The target was an HK97 gp10 family phage protein from Actinomycetes.

Target sequence: MTEWSFEAQMQAVEALSDACARWMRSAHVEEMSIEVQAVGTRAGVRSRALRSSGLMRRGGWEDNIVPREVVEPAVKVRIAMARPGGGAWTRGVFTMNKQDYQLISDFDYDHEPVLNPPYTPEDVAQELQLFPATPKRPRNG

Starting minibinder sequence: MTNEEKRKYVKRIKRMIDDAFQQLKKEFPDVPYEASIEIEEIGGNGKFKATIKVKTDNPELEKVVKEIYETTKKALKKL

Structure prediction before any mutation:
């Protein structure tokens, strides 16, 4: 695992921003959100996108239609943001709309991630190996 | 890049700086310090200048703030 740098974090966020904007334009998406919940090497992703009306389709919100080429950069942001002592966030939410194509992010370092199947002690051990100075988090069970 | 595109890019940089300082607050919760990085447009022509203020006894915190500043300057020079 490469140590944190602001440059690496900035590059990861820029890559996500570019991927979001590119996809939204090509897929006629007006607004999107991506929620990442993660521990160790596991990540659960939920997404929503507001699609414009088309010739053969009514517009509206759709779940989980955000493609892999956008989702993968979102997960990579977590890896790039991890710091010794600061750790890695366990829940991140990324949003963008077509009015300005500005990526807005919100990160939670204390959220207990909800994954399916549920995370295991092995996932927690992997987290500590990947991010050795991960902040203390309450663990139930 | 147009001047408006440059301004949007700078807004994104400012946001990333804010996110990084929020992380530093969590990493160094009991360390007293003053730290800021300001970016301003020079003359309205799409050129930007970054300035730094950091006042702390903690060398690790100072190092990280200065890294953020140097990286920011580098990014602004590409505009």
């Amino acid at each position: 695992m490469t140590e944190w740098s602001f440059e690496a974090q900035m590059q990861a966020v820029e890559a996500l921003s570019d991927a979001c904007a590119r996809w939204m334009r090509s897929a006629h998406v007006e607004e999107m959100s991506i929620e990442v919940q993660a521990v160790g090497t596991r990540a659960g992703v939920r997404s929503r996108a507001l699609r414009s009306s088309g010739l053969m389709r009514r517009g509206g919100w759709e779940d989980n239609i955000v493609p892999r080429e956008v989702v993968e950069p979102a997960v990579k942001v977590r890896i790039a943001m991890a710091r010794p002592g600061g750790g890695a966030w366990t829940r991140g939410v990324f949003t963008m709309n077509k009015q300005d194509y500005q990526l807005i992010s919100d990160f939670d370092y204390d959220h207990e991630p909800v994954l399916n199947p549920p995370y295991t002690p092995e996932d927690v051990a992997q987290e500590l190996q990947l991010f050795p100075a991960t902040p203390k988090r309450p663990r139930n069970g | 890049m147009t001047n408006e595109e440059k301004r949007k890019y700078v807004k994104r940089i400012k946001r990333m700086i804010d996110d990084a300082f929020q992380q530093l607050k969590k990493e160094f919760p009991d360390v007293p310090y003053e730290a800021s990085i300001e970016i301003e447009e020079i003359g309205g022509n799409g050129k930007f200048k970054a300035t730094i203020k950091v006042k702390t006894d903690n060398p690790e915190l100072e190092k990280v703030v200065k890294e953020i500043y140097e990286t920011t300057k580098k990014a602004l020079k590409k505009l």

Every structure and binding outcome here was computed, and none was measured in an experiment.

The first candidate combined L24M, I68M and K74H. Binder L24 had grazed target R83, while on the binder's second helix I68 rested against target F6 and K74 formed a salt bridge with target E7. Predicted binding was weaker, so the starting design remained the incumbent. M68 still met F6, but M24 and H74 had no lasting partner. Losing the salt bridge may have mattered, since histidine is shorter than lysine and mostly uncharged, though the three mutations could not be separated.

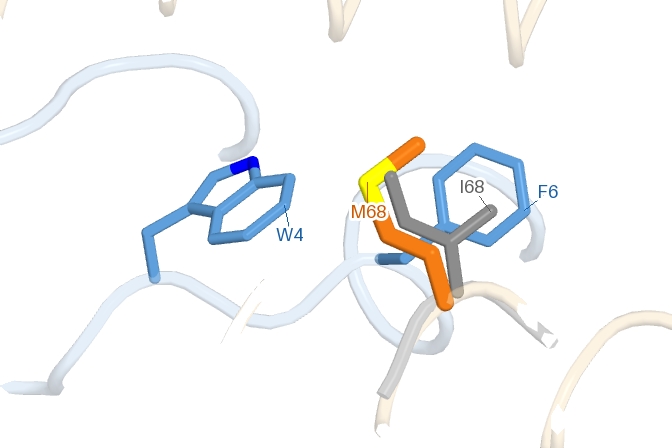
I68M beside target W4 and F6, with the old side chain gray, the new one orange and target residues blue. Dashes in these pictures mark polar contacts in a single prediction; a bond that most other predictions lack is treated as absent in the text.

K26A shortened a lysine on the first helix that lay against target Y109. The modelled interface was about as good as before, and the mutation was not kept. Alanine still touched Y109, suggesting that this contact did not need lysine's long, charged arm.

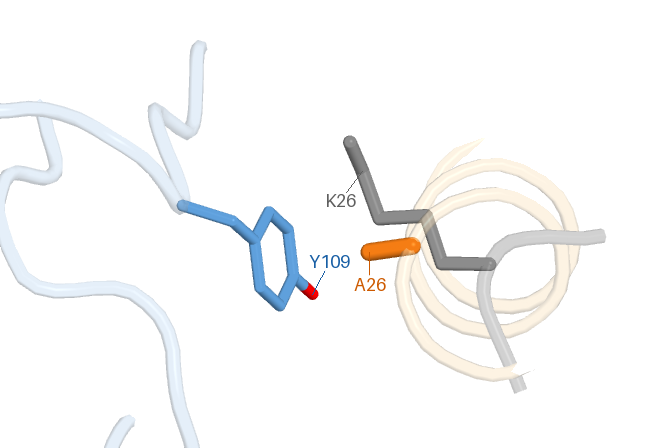
K26A with target Y109.

Next came R12K, P29A and K66L together. R12, on the first helix, had only brushed target E14, S17 and Q102, while the loop residue P29 and second-helix K66 had no stable contact. Predicted binding was far stronger, and this candidate became the incumbent. K12 hydrogen-bonded to S17 and packed against Q102, A29 grazed target K136, and L66 stayed clear of the target. Elsewhere, binder K26 gained a salt bridge with target D110. The slimmer lysine may have fitted better than arginine at position 12, but credit belonged to the trio.

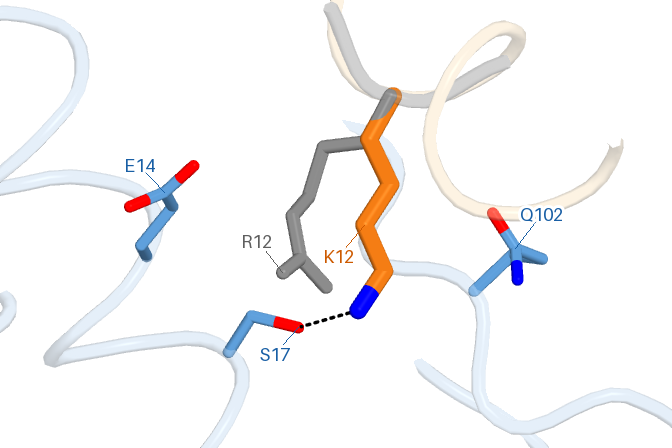
R12K with target E14, S17 and Q102.

E60Q neutralized a second-helix glutamate that formed a salt bridge with target R137. Predicted binding hardly moved, and the incumbent stayed. Q60 made no persistent contact, so that bridge was apparently dispensable.

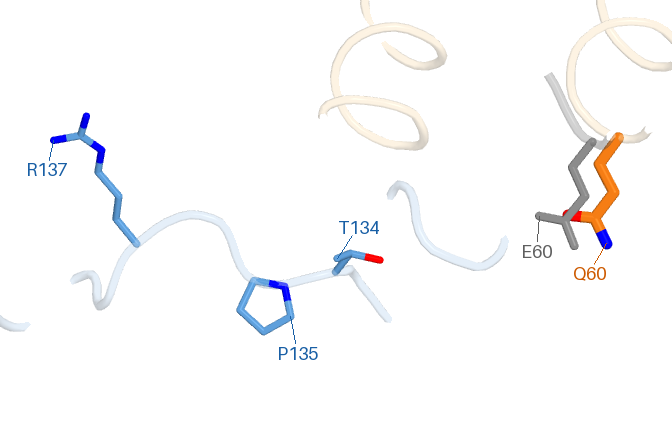
E60Q with target T134, P135 and R137.

E60K reversed the charge of the same partner of target R137. This candidate was less likely to bind, by the model, and was dropped. K60 also found no partner, and binder E27 stopped packing against target R83. Since glutamine had been tolerated, a positive charge near R137 was a likelier problem than the missing bridge.

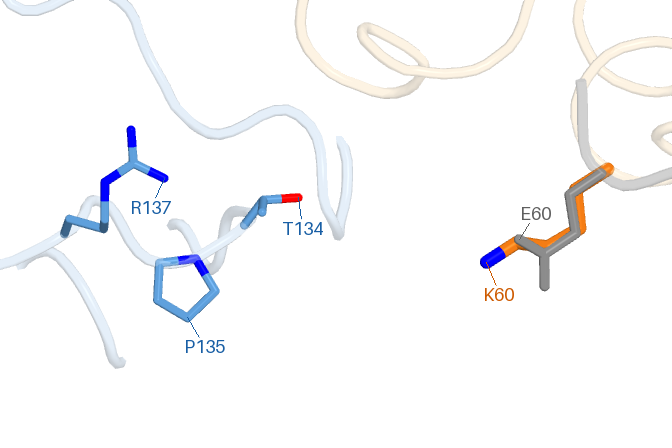
E60K with target T134, P135 and R137.

R15N replaced a first-helix arginine that hydrogen-bonded to target Q102 and leaned on target I104. The modelled interface improved, making this the new incumbent. Asparagine kept the Q102 bond and gave up I104. Nearby, binder K8 gained a backbone hydrogen bond to Q102, and binder K11 packed against Q102 and paired with target D100, although K12 lost its bond to target S17. The shorter side chain probably let this stretch of helix settle against the target loop.

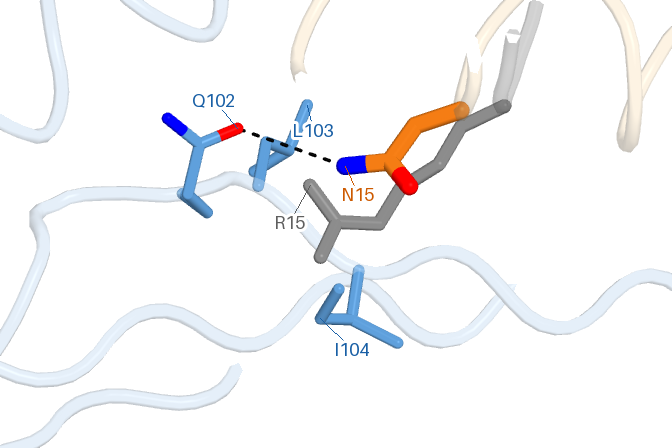
R15N with target Q102, L103 and I104.

The following candidate carried M16S, E27M and E67Y. M16 had lain across M10, V13 and E14 of a target helix, E27 had met target G86 and formed a salt bridge with target R83, and E67 had hydrogen-bonded to the backbone of target F6. The modelled interface deteriorated sharply, and all three were discarded. S16 touched F6 and made a backbone hydrogen bond with target Q9, but lost methionine's packing partners. M27 only skimmed the target, while Y67 kept the backbone bond and added contact with F6. Lost hydrophobic cover and the broken salt bridge were both plausible causes.

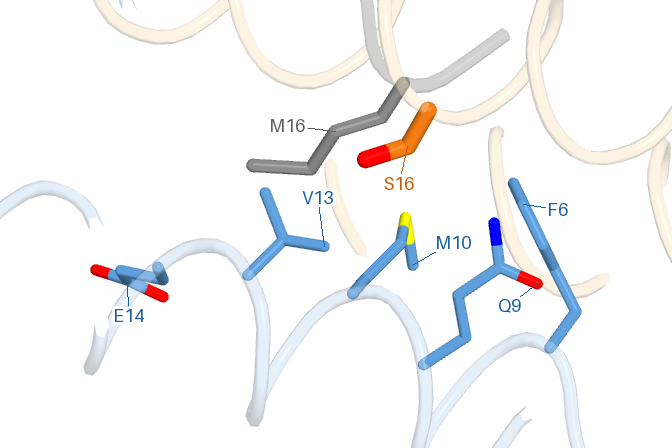
M16S with target F6, Q9, M10, V13 and E14.

Q23M, K63A and V64I were then combined. Q23, on the first helix, had hydrogen-bonded to target Q9 and the M81 backbone while touching Y109. On the second helix, K63 had no steady partner and V64 sat against target W4 and R83. Predicted binding was essentially level, leaving the incumbent in place. M23 packed against W4, R83 and Y109, I64 touched only W4, and A63 made no contact. New packing may have offset the lost hydrogen bonds.

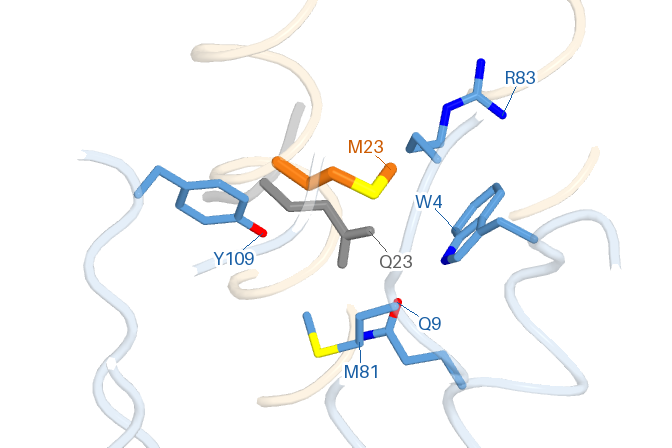
Q23M with target W4, Q9, M81, R83 and Y109.

I17V trimmed one carbon from a first-helix residue touching target F6. It was expected neither to help nor to hurt, and was not adopted. Valine still reached the ring, so the smaller branched side chain seemed sufficient.

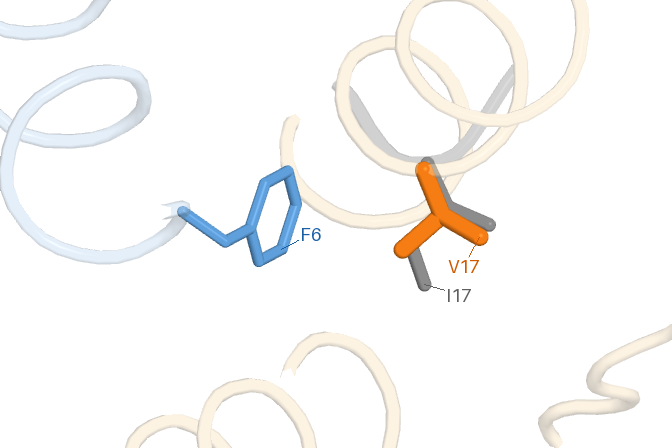
I17V with target F6.

Q23K put a positive charge in place of the glutamine that contacted target Q9, M81 and Y109. Predicted binding weakened, and Q23 stayed. Lysine packed against target W4 and Y109 and bonded to the backbones of M81 and G87, but lost Q9. Binder E27 and V64 both stopped packing against target R83, and binder E67 lost its bond to the F6 backbone. Neutral methionine had been tolerated within a triple mutant, which pointed to charge near R83 as a possible cause.

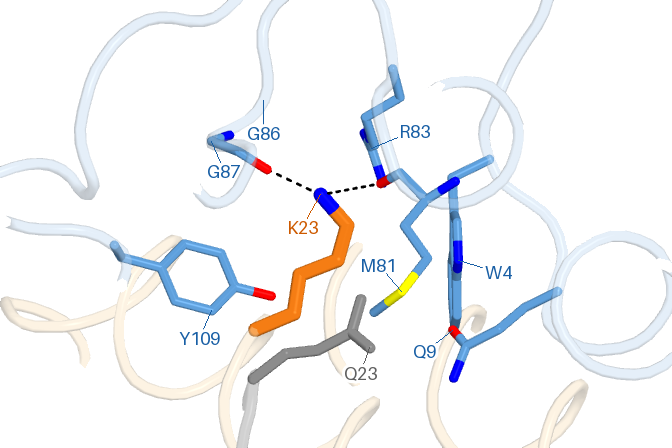
Q23K with target W4, Q9, M81, R83, G86, G87 and Y109.

Another candidate joined N15Y, I17F and K74T, at positions that had respectively bonded to target Q102, touched F6 and paired with E7. The model judged it less likely to bind, and it was set aside. Y15 traded the Q102 hydrogen bond for packing on target I104, F17 still met F6, and T74 lost the salt bridge. Either polar loss, or the added bulk, could have been responsible.

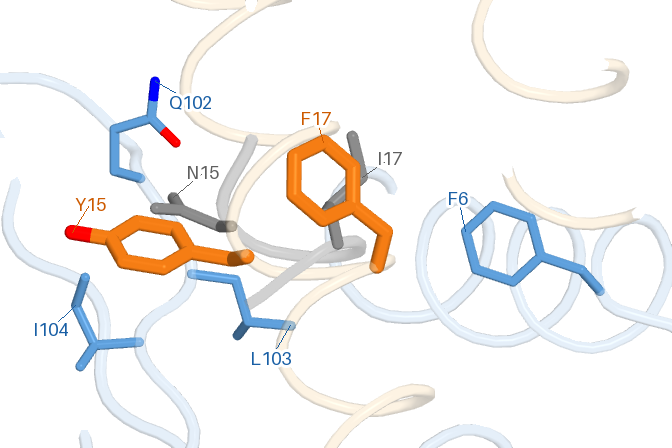
N15Y and I17F with target F6, Q102, L103 and I104.

T71F enlarged a second-helix threonine nestled against target F6 and E7. Predicted binding was much weaker, and the incumbent held. Phenylalanine kept both contacts and reached target M10, but binder V64 lost its packing against target W4 and R83. The ring probably wedged the second helix away, costing more than the added contact was worth.

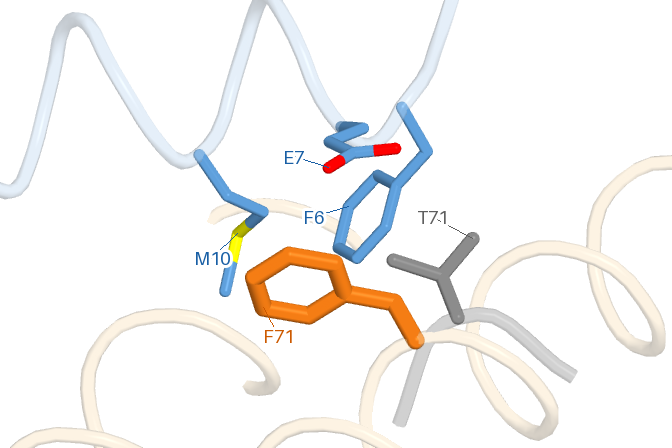
T71F with target F6, E7 and M10.

I17F was then tried alone, again replacing the isoleucine against target F6. The mutation was expected to hurt and was rejected. F17 still touched F6, but binder K11 lost target D100 and Q102, and binder E27 lost its packing against R83. With valine tolerated here, the aromatic ring seemed large enough to shift the first helix.

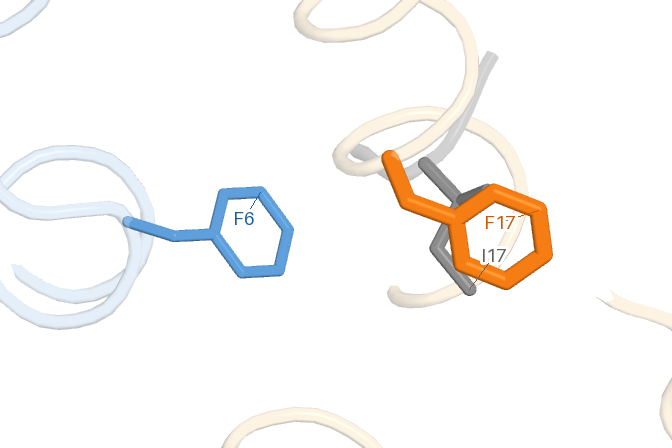
I17F with target F6.

T71H offered a more polar ring in place of the threonine beside target F6 and E7. The modelled interface deteriorated greatly, so T71 remained. Histidine touched the same two residues, and the contacts alone did not explain so large a drop. Taken with T71F, the result suggested too little room for a ring of either kind.

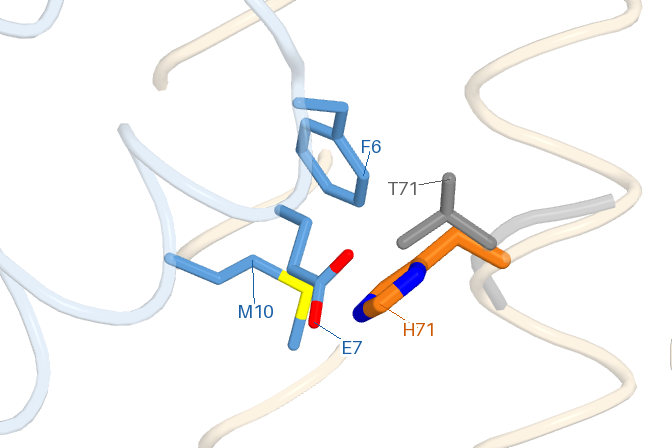
T71H with target F6, E7 and M10.

V64I, now on its own, added a carbon to the valine against target W4 and R83. This candidate was less likely to bind, by the model, and was not retained. Isoleucine kept both partners, while the distant salt bridge from binder K11 to target D100 disappeared. The local contacts gave no clear reason, and the accompanying mutations may have masked this cost in the earlier triple mutant.

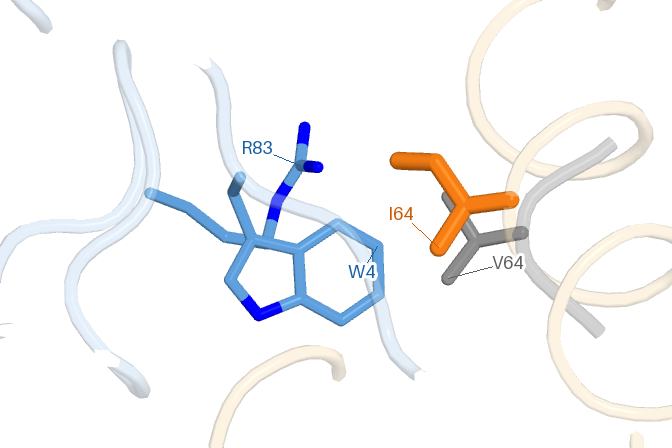
V64I with target W4 and R83.

K26A was revisited on the current incumbent, where the lysine touched target Y109, paired with D110 and lay close to the positively charged target K136. Predicted binding was stronger, and the mutation was kept. Alanine held on to Y109, and binder Q22 gained a hydrogen bond to the target S105 backbone and packing against F107, although binder Y9 lost its bond to target E14. Relief of repulsion from K136 may have outweighed the lost bridge. That neighboring charge had not been evident in the starting design, which could explain why K26A had made no difference there.

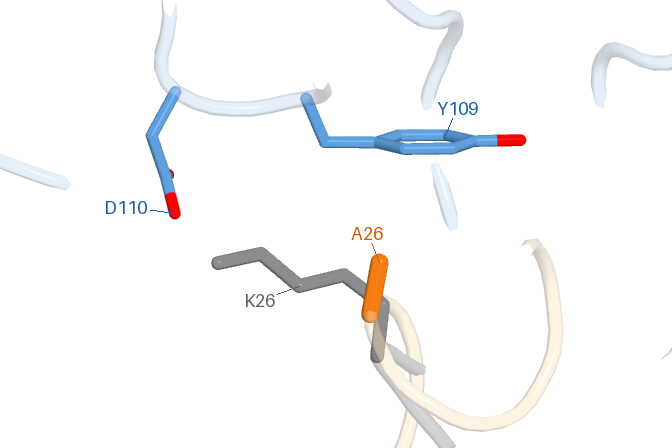
K26A with target Y109 and D110.

This candidate was the best overall. It carried R12K, R15N, K26A, P29A and K66L, with a confidently modelled interface and far stronger predicted binding than the starting design.

Final sequence: MTNEEKRKYVKKIKNMIDDAFQQLKAEFADVPYEASIEIEEIGGNGKFKATIKVKTDNPELEKVVLEIYETTKKALKKL

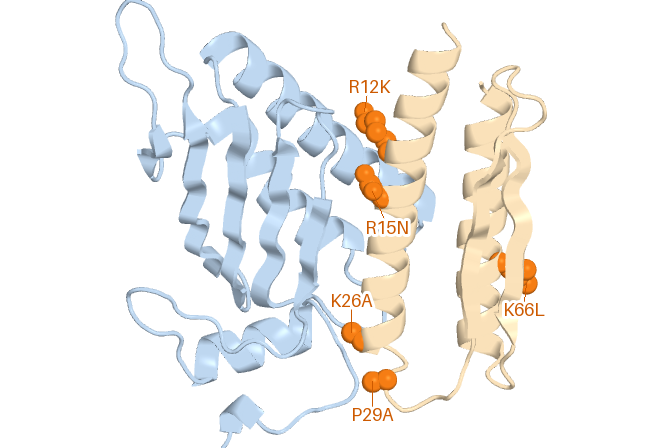
The whole final complex, with the target pale blue, the binder pale orange and side chains that differ from the start as orange spheres.

The predictions favored a close hydrophobic fit around target F6, supplied by binder A20, I68 and T71, with M16 covering target M10 and V13 and V64 meeting target W4. Compact side chains suited this region: isoleucine or valine at 17, valine at 64 and threonine at 71. Rings were disfavored at 17 and especially at 71.

Around that patch, the preferred design used polar partners. Binder K11 paired with target D100, K12 with E14 and D18, and E27 with R83, while a short N15 bonded to target Q102. Binder Q22, Q23 and E67 hydrogen-bonded to the target backbone. Binder K74 was probably worth keeping near target E7, though it was never changed alone. The predictions favored alanine at 26 beside target Y109, and argued against positive charge at 23, 26 and 60, near target R83, K136 and R137.